# Remodelling a nanobody against a clostridial acyl carrier protein

Target, an acyl carrier protein from Clostridia: MSCADKVKELIAKQLNKPVADITEEKDVKVDLGADSLDVVDMIMSFEDEFGISVPDEEAVNIKTVGDIIKLIDEKASK

Starting nanobody: QVQLQESGGGLVQAGGSLRLSCAASGSISDFIKTGWYRQAPGKQRELLASIYRNGRTNYADSVKDRFTISRDNAKNTVYLQINSLKPEDTAVYYCNSLYLSYSGELESYWGQGTQVTVSS

Predicted complex (target, then binder):
Amino acid sequence: MSCADKVKELIAKQLNKPVADITEEKDVKVDLGADSLDVVDMIMSFEDEFGISVPDEEAVNIKTVGDIIKLIDEKASK
Amino acid sequence: QVQLQESGGGLVQAGGSLRLSCAASGSISDFIKTGWYRQAPGKQRELLASIYRNGRTNYADSVKDRFTISRDNAKNTVYLQINSLKPEDTAVYYCNSLYLSYSGELESYWGQGTQVTVSS
């Protein structure tokens, strides 16, 4: 399972949505209905799954699923 | 608004230890997460450790065997115990807290930093 596929799976699980709805252009709040606490919970799941640490300034700037995938790719490759 | 103040830095010999404190003013009950960061001259600021409101902690791989984050809710203070210090740990150490605003947006607040200098 690719990094992007795993990220989408985790988002779908957190928000109780079909994985097919989780596409890179979707805004997690506006399009997928996440609130800020959902975003925090997602970040904790990403930290566990990928063994990474996400700084708060990067967390508060998350908008889209694509932003998340890019962030995870950058953190996991280091 | 909320202010964060770090303390506990200083000059220490390699192998030594320090306990850094991040004291908050204002309403800390709204903090979701507090993290400790450091920045050496000419380097990017790096996240070292985090503690979430629910008590969960996360550590950068580079420090997880030497650093411990903890919290004293009665004092509105988050601590970073830094052990087995090396010259490469020399940096300004910052705390940052993640806050949920009344508008429902995540905001973060920085302290001013405390200098840690590790001599060989």
């Amino acid at each position: 399972m690719s990094c992007a596929d795993k990220v989408k799976e985790l988002i779908a699980k957190q928000l109780n949505k079909p994985v097919a709805d989780i596409t890179e252009e979707k805004d997690v709040k506006v399009d997928l209905g996440a609130d800020s606490l959902d975003v925090v919970d997602m970040i904790m799941s990403f930290e566990d799954e990928f063994g990474i640490s996400v700084p708060d300034e990067e967390a508060v700037n998350i908008k889209t699923v694509g932003d998340i995938i890019k962030l995870i790719d950058e953190k996991a490759s280091k | 608004q909320v202010q964060l103040q770090e303390s506990g830095g200083g000059l220490v010999q390699a192998g030594g230890s320090l306990r850094l404190s991040c004291a908050a003013s204002g309403s800390i009950s709204d903090f979701i997460k507090t993290g400790w960061y450091r920045q050496a001259p000419g380097k990017q600021r790096e996240l070292l450790a985090s503690i979430y409101r629910n008590g969960r902690t996360n550590y950068a791989d580079s420090v997880k065997d030497r650093f411990t984050i903890s919290r004293d809710n009665a004092k509105n203070t988050v601590y970073l115990q830094i052990n087995s210090l090396k010259p490469e740990d020399t940096a300004v150490y910052y705390c940052n807290s993640l806050y949920l605003s009344y508008s429902g947006e995540l905001e973060s607040y920085w302290g001013q930093g405390t200098q840690v200098t590790v001599s060989s």

The site lay on the target's helices and adjoining loops, where hydrophobic Leu37, Val40, Met44 and Val60 sat alongside acidic Glu47, Asp48, Asp56 and Glu57. The nanobody met it with its three complementarity-determining regions (CDRs) and some framework residues.

All structures and effects on binding came from computer prediction, not laboratory measurement. Each mutant was built from, and compared with, the template, meaning the best design so far. Numbering is sequential along each chain rather than by an antibody scheme, and residues are the nanobody's unless assigned to the target.

## p.Ile32Ala, p.Leu100Ile, p.Ser101Asp and p.Glu105Asp

Ile32 in CDR1 rested on target Val40. In CDR3, Leu100 lay against target Leu37, Glu105 grazed target Ser36, and Ser101 had no lasting partner. Together, the mutations were expected to leave the complex about as strong, and the template stayed. Ala32 still reached target Val40 and Ile100 added target Ser36, suggesting that the hydrophobic contacts survived well enough.

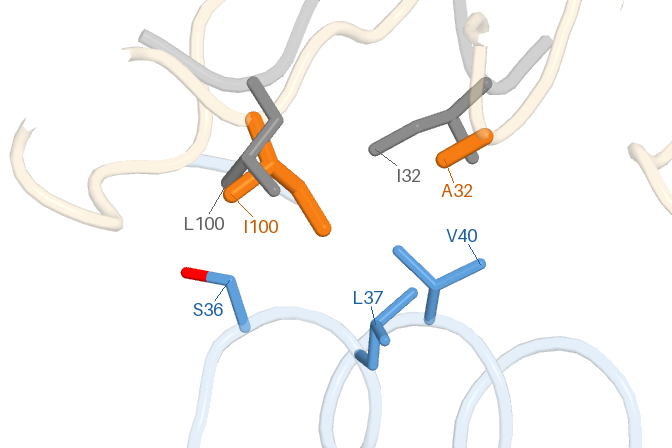
Mutations p.Leu100Ile and p.Ile32Ala beside target Ser36, Leu37 and Val40, with old side chains gray, new ones orange and target residues blue. Only one of the repeated predictions is pictured each time, with dashes for its possible hydrogen bonds; only those that persist from model to model count as bonds in the text.

## p.Ser101Asp

Alone, this mutation put a negative charge on a CDR3 position without steady contacts. The predicted change in binding was negligible, and it was not kept. Asp101 found no partner either.

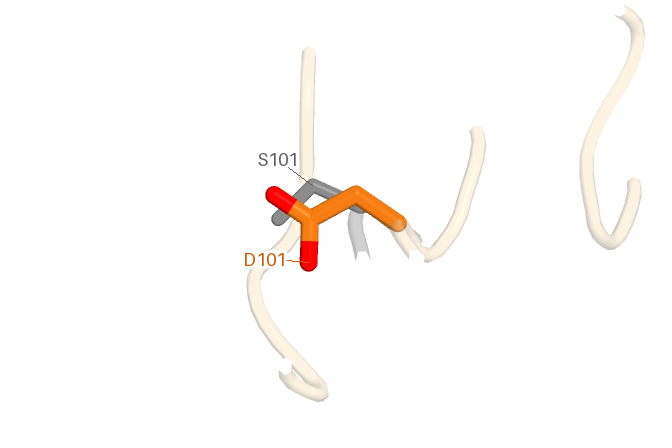
Mutation p.Ser101Asp, with no target residue close enough to draw.

## p.Tyr59Glu

Tyr59 in CDR2 only brushed target Ser53. In the model, glutamate appeared to have little effect on binding and was set aside. The contact remained marginal, so the ring probably contributed little.

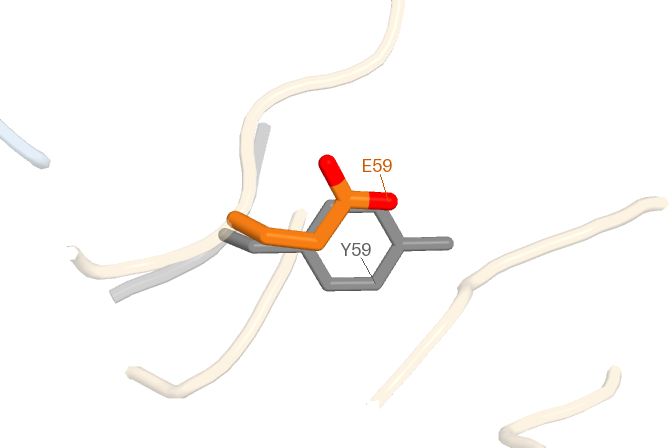
Mutation p.Tyr59Glu, with no target residue near enough to show.

## p.Ile32Leu, p.Tyr52Thr, p.Asn58Gln and p.Leu106Arg

In CDR2, Tyr52 covered target Val40 and Met44 and hydrogen-bonded to target Glu47, while Asn58 bonded to target Ser53 and the target's Ile52 backbone. Ile32 touched target Val40, and Leu106 in CDR3 met target Ser36, Val40 and Val60. If these mutations were made, the model indicated, binding would be severely compromised, so the template stood. No reliable arrangement emerged. Removing a ring and pushing charge onto hydrophobic surface were both plausible causes.

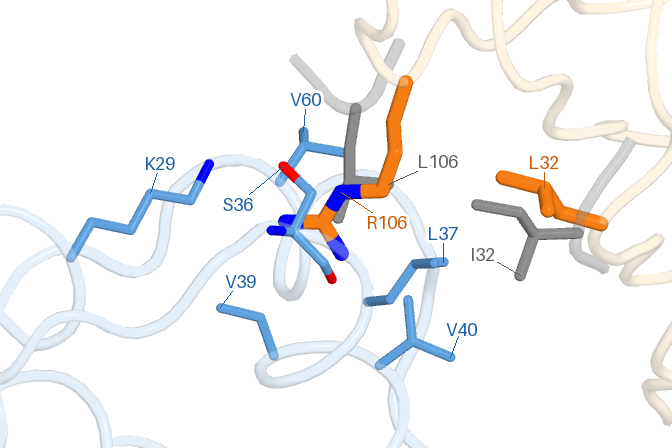
Mutations p.Leu106Arg and p.Ile32Leu, laid onto the template's pose near target Ser36, Leu37, Val40 and Val60.

## p.Arg56Lys

Arg56 in CDR2 formed a salt bridge with target Asp48, leaned on target Met44 and hydrogen-bonded to that residue's backbone. With lysine in place, predicted binding was enhanced, and this mutant became the template. Lys56 retained the salt bridge and packing but lost the hydrogen bond, so the contacts did not explain the gain.

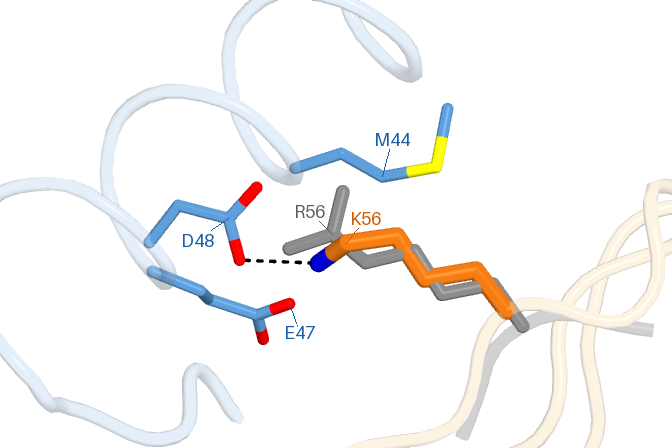
Mutation p.Arg56Lys beside target Met44, Glu47 and Asp48.

## p.Asp30Arg

Asp30 in CDR1 had no consistent contact. Modelled engagement of the target intensified with arginine, which was carried forward. Arg30 had no steady partner either, and Leu106 lost touch with target Val60. Reversing a negative charge near an acidic protein may have helped at longer range.

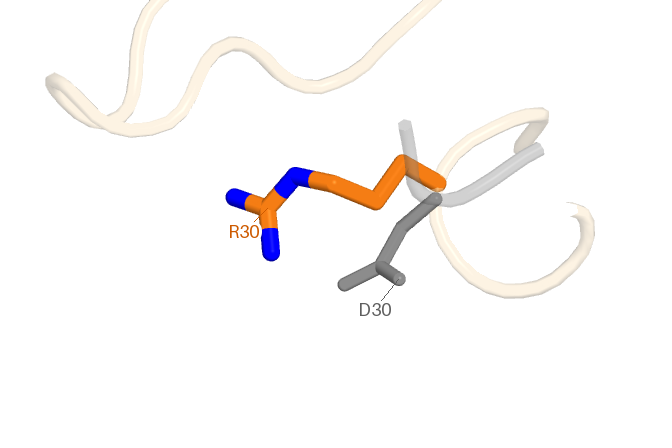
Mutation p.Asp30Arg, with no target residue within drawing distance.

## p.Tyr52Arg, p.Asn58Leu, p.Tyr59Ser and p.Asn96His

Tyr52 and Asn58 supplied hydrogen bonds from CDR2, Tyr59 skimmed target Ser53, and Asn96 in CDR3 lay against target Asp56. The combination was expected to weaken the complex greatly and was discarded. The nanobody shifted. Arg52 paired with target Glu47 and Asp56, but the other new residues made no steady contact, and Lys33 lost its bond to the target's Val54 backbone. The new salt bridges apparently could not compensate.

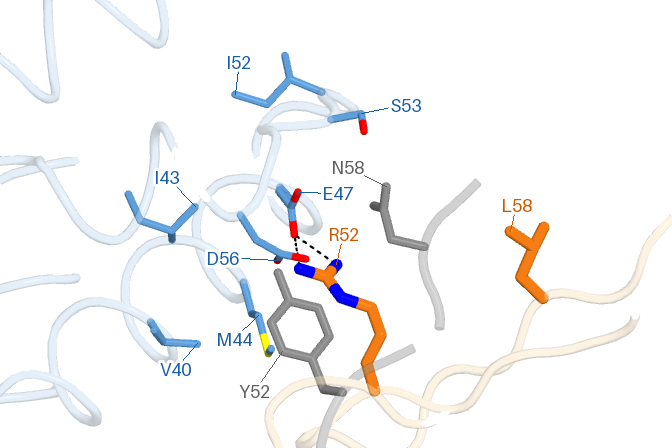
Mutations p.Tyr52Arg and p.Asn58Leu near target Met44, Glu47, Ser53 and Asp56.

## p.Ile28Val, p.Ile32Ala, p.Lys56Arg and p.Glu105Asp

Ile28 in CDR1 had no steady partner, Ile32 now spanned target Leu37 and Val40, Lys56 paired with target Asp48, and Glu105 grazed target Lys29 and Ser36. The predicted change in binding was a decrease, and the template remained. Ala32 gave up target Leu37, while Arg56 kept the salt bridge. Undoing the earlier lysine substitution probably contributed, although this mutant did not isolate it.

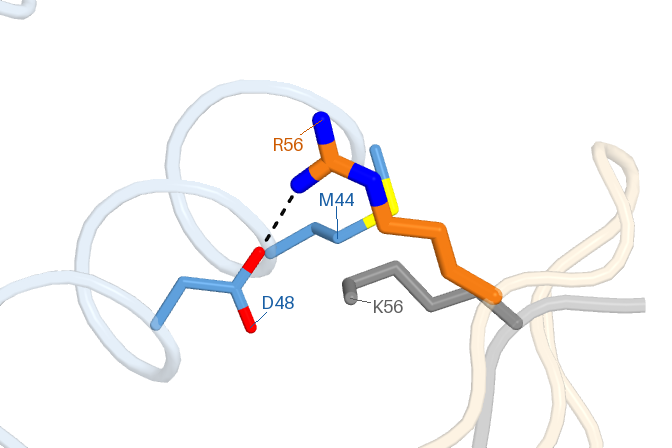
Mutation p.Lys56Arg beside target Met44 and Asp48.

## p.Tyr52Glu

Tyr52 combined packing on target Val40 and Met44 with a hydrogen bond to target Glu47. Glutamate appeared to impair modelled binding severely and was rejected. The complex could not be placed with confidence. Presumably the site needed the ring's broad surface, and a carboxylate beside target Glu47 added repulsion.

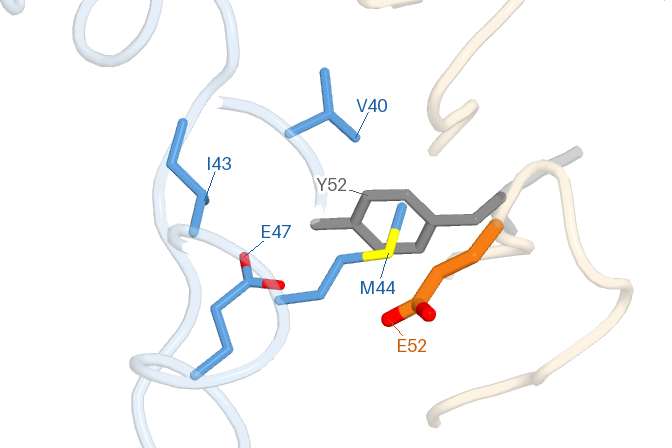
Mutation p.Tyr52Glu among target Val40, Ile43, Met44 and Glu47.

## p.Ser101Asp on the Arg30, Lys56 template

Ser101 still lacked a steady partner. If aspartate were introduced here, predicted binding would be essentially untouched, so serine stayed. Asp101 again made no lasting contact, suggesting that charge mattered little at this spot.

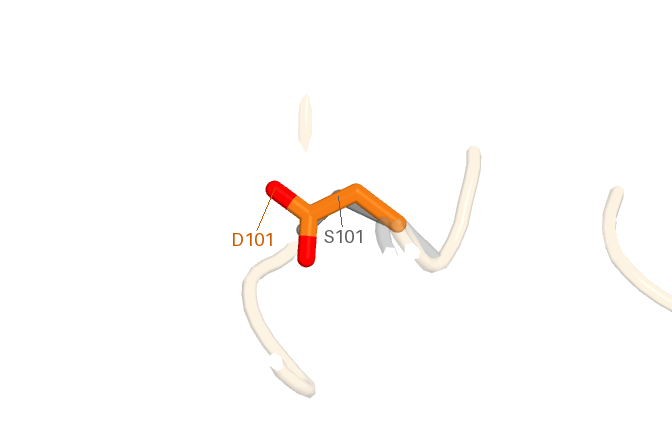
Mutation p.Ser101Asp, with no target residue close enough to appear.

## p.Asn58Asp

Asn58 hydrogen-bonded to target Ser53 and the target's Ile52 backbone. With aspartate applied, computed binding was sharply reduced, and asparagine was retained. Asp58 kept the bond to target Ser53 but lost the backbone bond and sat near the like charge of target Glu47. Because the two side chains are similar in shape, repulsion and loss of the amide's hydrogen-bond donor were the likely causes.

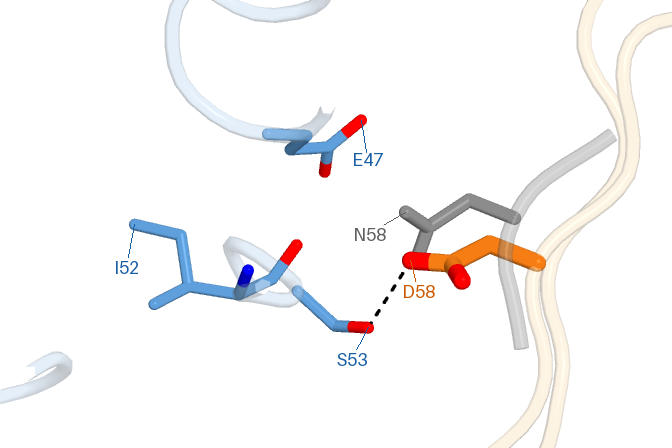
Mutation p.Asn58Asp beside target Glu47, Ile52 and Ser53.

## p.Lys33Arg, p.Tyr52Arg, p.Thr57Pro and p.Leu98Tyr

Lys33 in CDR1 paired with target Asp56 and bonded to the target's Val54 backbone. Tyr52 covered target Val40 and Met44, Thr57 in CDR2 had no steady contact, and Leu98 in CDR3 abutted target Asp56. Predicted engagement waned markedly, and the template stood. Both arginines formed salt bridges, but the nanobody moved, Arg33 lacked the backbone bond, and framework Tyr37 left target Pro55 and Asp56. Complementary charge seemed a poor substitute for fit.

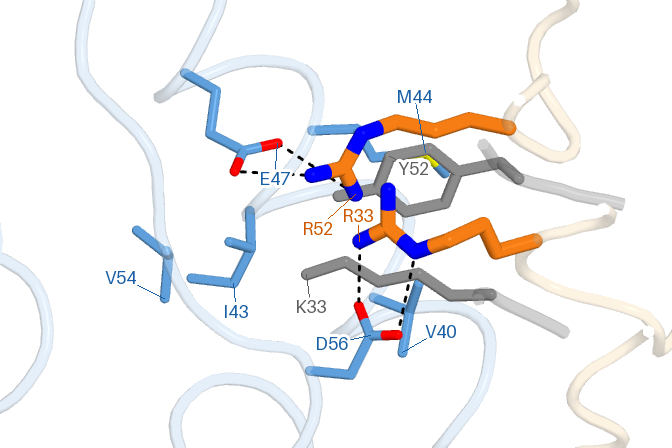
Mutations p.Tyr52Arg and p.Lys33Arg near target Met44, Glu47, Val54 and Asp56.

## p.Tyr52Asn, p.Lys56Arg, p.Asn58Thr and p.Ser108Thr

Tyr52, Lys56 and Asn58 held the target from Met44 to Ser53, while Ser108 in CDR3 hydrogen-bonded to target Glu57. These mutations were expected to weaken the complex greatly and were dropped. No dependable pose was found, plausibly because CDR2's main contacts were all altered at once.

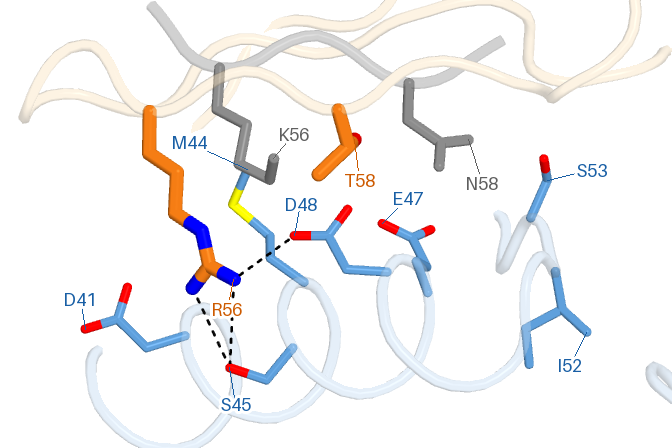
Mutations p.Asn58Thr and p.Lys56Arg near target Met44, Glu47, Asp48 and Ser53.

## p.Arg53Leu, p.Leu100Tyr, p.Gly104Phe and p.Ser108His

Arg53 in CDR2 brushed target Leu37, on which Leu100 rested. The Gly104 backbone bonded to target Ser36, and Ser108 to target Glu57. The computed change in binding was a large decrease, leaving the template in place. Tyr100 reached target Ser36 and Leu37, but Phe104 and His108 lost their predecessors' hydrogen bonds. The added bulk may have disturbed CDR3's fit.

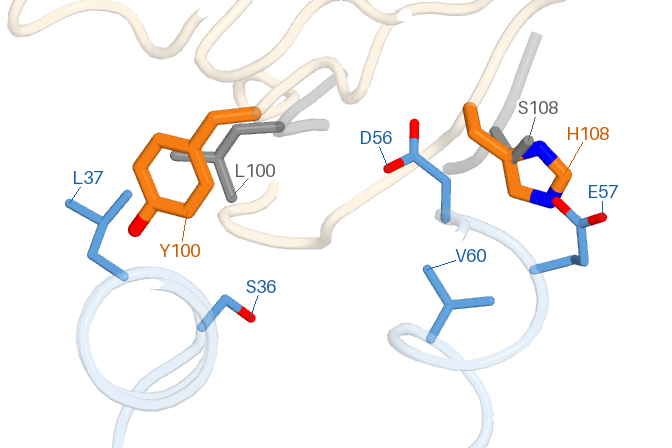
Mutations p.Leu100Tyr and p.Ser108His near target Ser36, Leu37, Asp56 and Glu57.

## p.Ile28Val, p.Phe31Tyr, p.Arg53Ser and p.Leu100Ile

Ile28 and Phe31 in CDR1 had no steady contacts, Arg53 skimmed target Leu37, and Leu100 lay against it. The set appeared to improve modelled binding and became the template. Of the new residues, only Ile100 made steady contact, with target Ser36 and Leu37. Elsewhere, Arg30 met target Leu37 as Ile32 left it, Asn58 bonded to target Glu47, and the Leu106 backbone bonded to target Ser36. A subtle resettling seemed likely, but no single mutation could be credited.

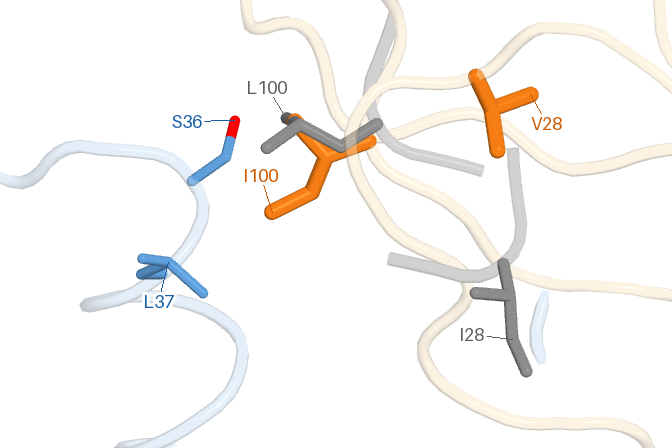
Mutations p.Leu100Ile and p.Ile28Val, with target Ser36 and Leu37.

## p.Arg30Tyr, p.Gly35Val, p.Tyr59Thr and p.Leu98Ser

Arg30 lay on target Leu37 and Leu98 on target Asp56, while Gly35 in CDR1 and Tyr59 grazed target Asp56 and Ser53, respectively. If these mutations were made, predicted binding would be badly compromised, so none was kept. Tyr30 preserved its contact and Ser98 hydrogen-bonded to target Asp56. However, Tyr37 lost target Pro55 and Asp56, and Lys33 lost a salt bridge to target Glu47, suggesting that the damage spread beyond the mutated positions.

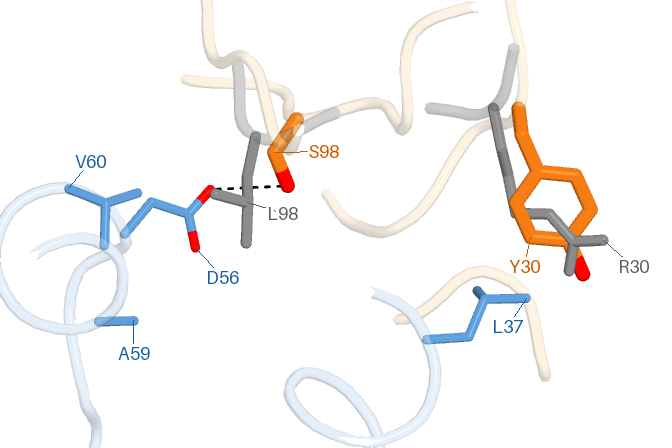
Mutations p.Leu98Ser and p.Arg30Tyr near target Leu37, Asp56, Ala59 and Val60.

## p.Lys33Leu, p.Asn58Ile, p.Asn96Arg and p.Leu98Asn

Lys33 bridged target Glu47 and Asp56, Asn58 bonded to target Glu47, and Asn96 and Leu98 lay against target Asp56. With the mutations applied, predicted binding was greatly reduced, and the template stayed. No credible pose remained, perhaps because hydrocarbon side chains could not satisfy the target's carboxylates.

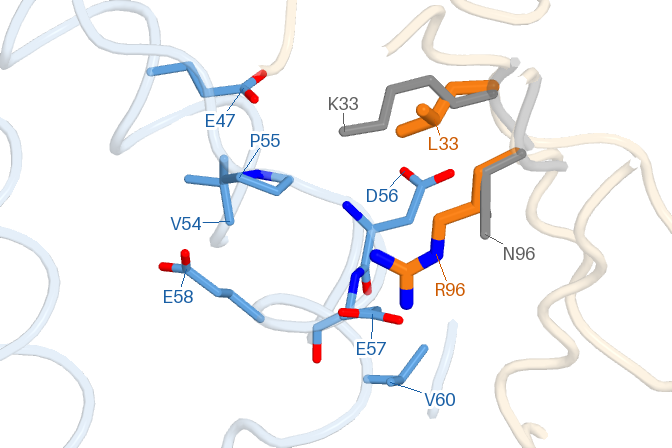
Mutations p.Lys33Leu and p.Asn96Arg, laid onto the template's pose near target Glu47, Val54 and Asp56.

## p.Leu106Val

Leu106 packed against target Val40 and Val60, with its backbone bonded to target Ser36. Modelled engagement by the valine mutant waned steeply, and leucine was retained. Val106 merely grazed target Ser36 and Val60. Although still hydrophobic, it was probably too short to fill the space.

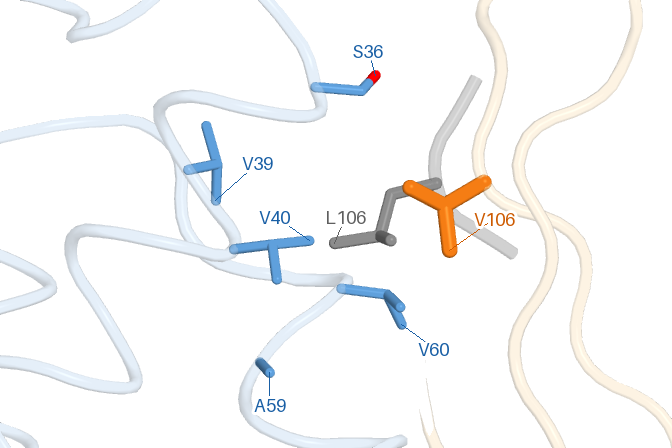
Mutation p.Leu106Val among target Ser36, Val39, Val40, Ala59 and Val60.

## The resulting nanobody

The best design carried p.Ile28Val, p.Asp30Arg, p.Phe31Tyr, p.Arg53Ser, p.Arg56Lys and p.Leu100Ile. It was predicted to bind far better than the starting nanobody, through a confidently modelled interface.

Final sequence: QVQLQESGGGLVQAGGSLRLSCAASGSVSRYIKTGWYRQAPGKQRELLASIYSNGKTNYADSVKDRFTISRDNAKNTVYLQINSLKPEDTAVYYCNSLYISYSGELESYWGQGTQVTVSS

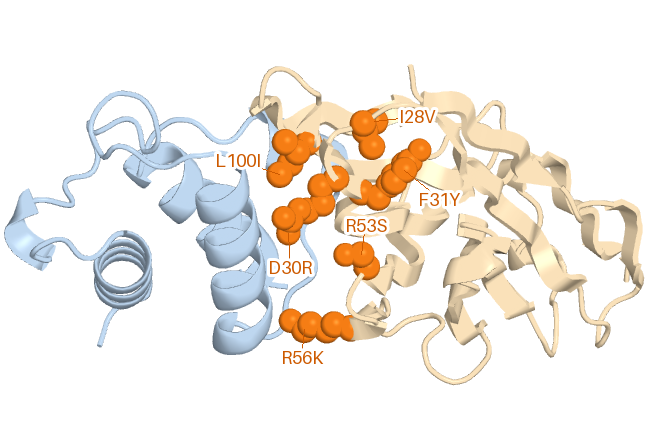
The final complex, with the target pale blue, the nanobody pale orange and side chains that differ from the start as orange spheres.

## What the target wants

Single mutations showed that the predictions favored tyrosine at 52 against target Met44 and Glu47, a neutral amide at 58, and leucine's reach at 106 toward target Val40 and Val60. They also preferred lysine to arginine at 56, opposite target Asp48, and arginine to aspartate at 30.

Other positions were supported less directly. Lys33 bridged target Glu47 and Asp56, with Asn96 and Leu98 against the latter. Aliphatic Ile32 and Ile100 covered target Val40 and Leu37, Gly104 bonded to target Ser36, and Glu105 paired with target Lys29. Framework Tyr37, Leu47 and Trp110 held the target from Ser53 to Glu57.

The predictions tolerated acids at peripheral positions 59 and 101. They disfavored acids beside target Glu47, shortening Leu106, and combinations that crowded CDR3 or traded fitted contacts for extra salt bridges.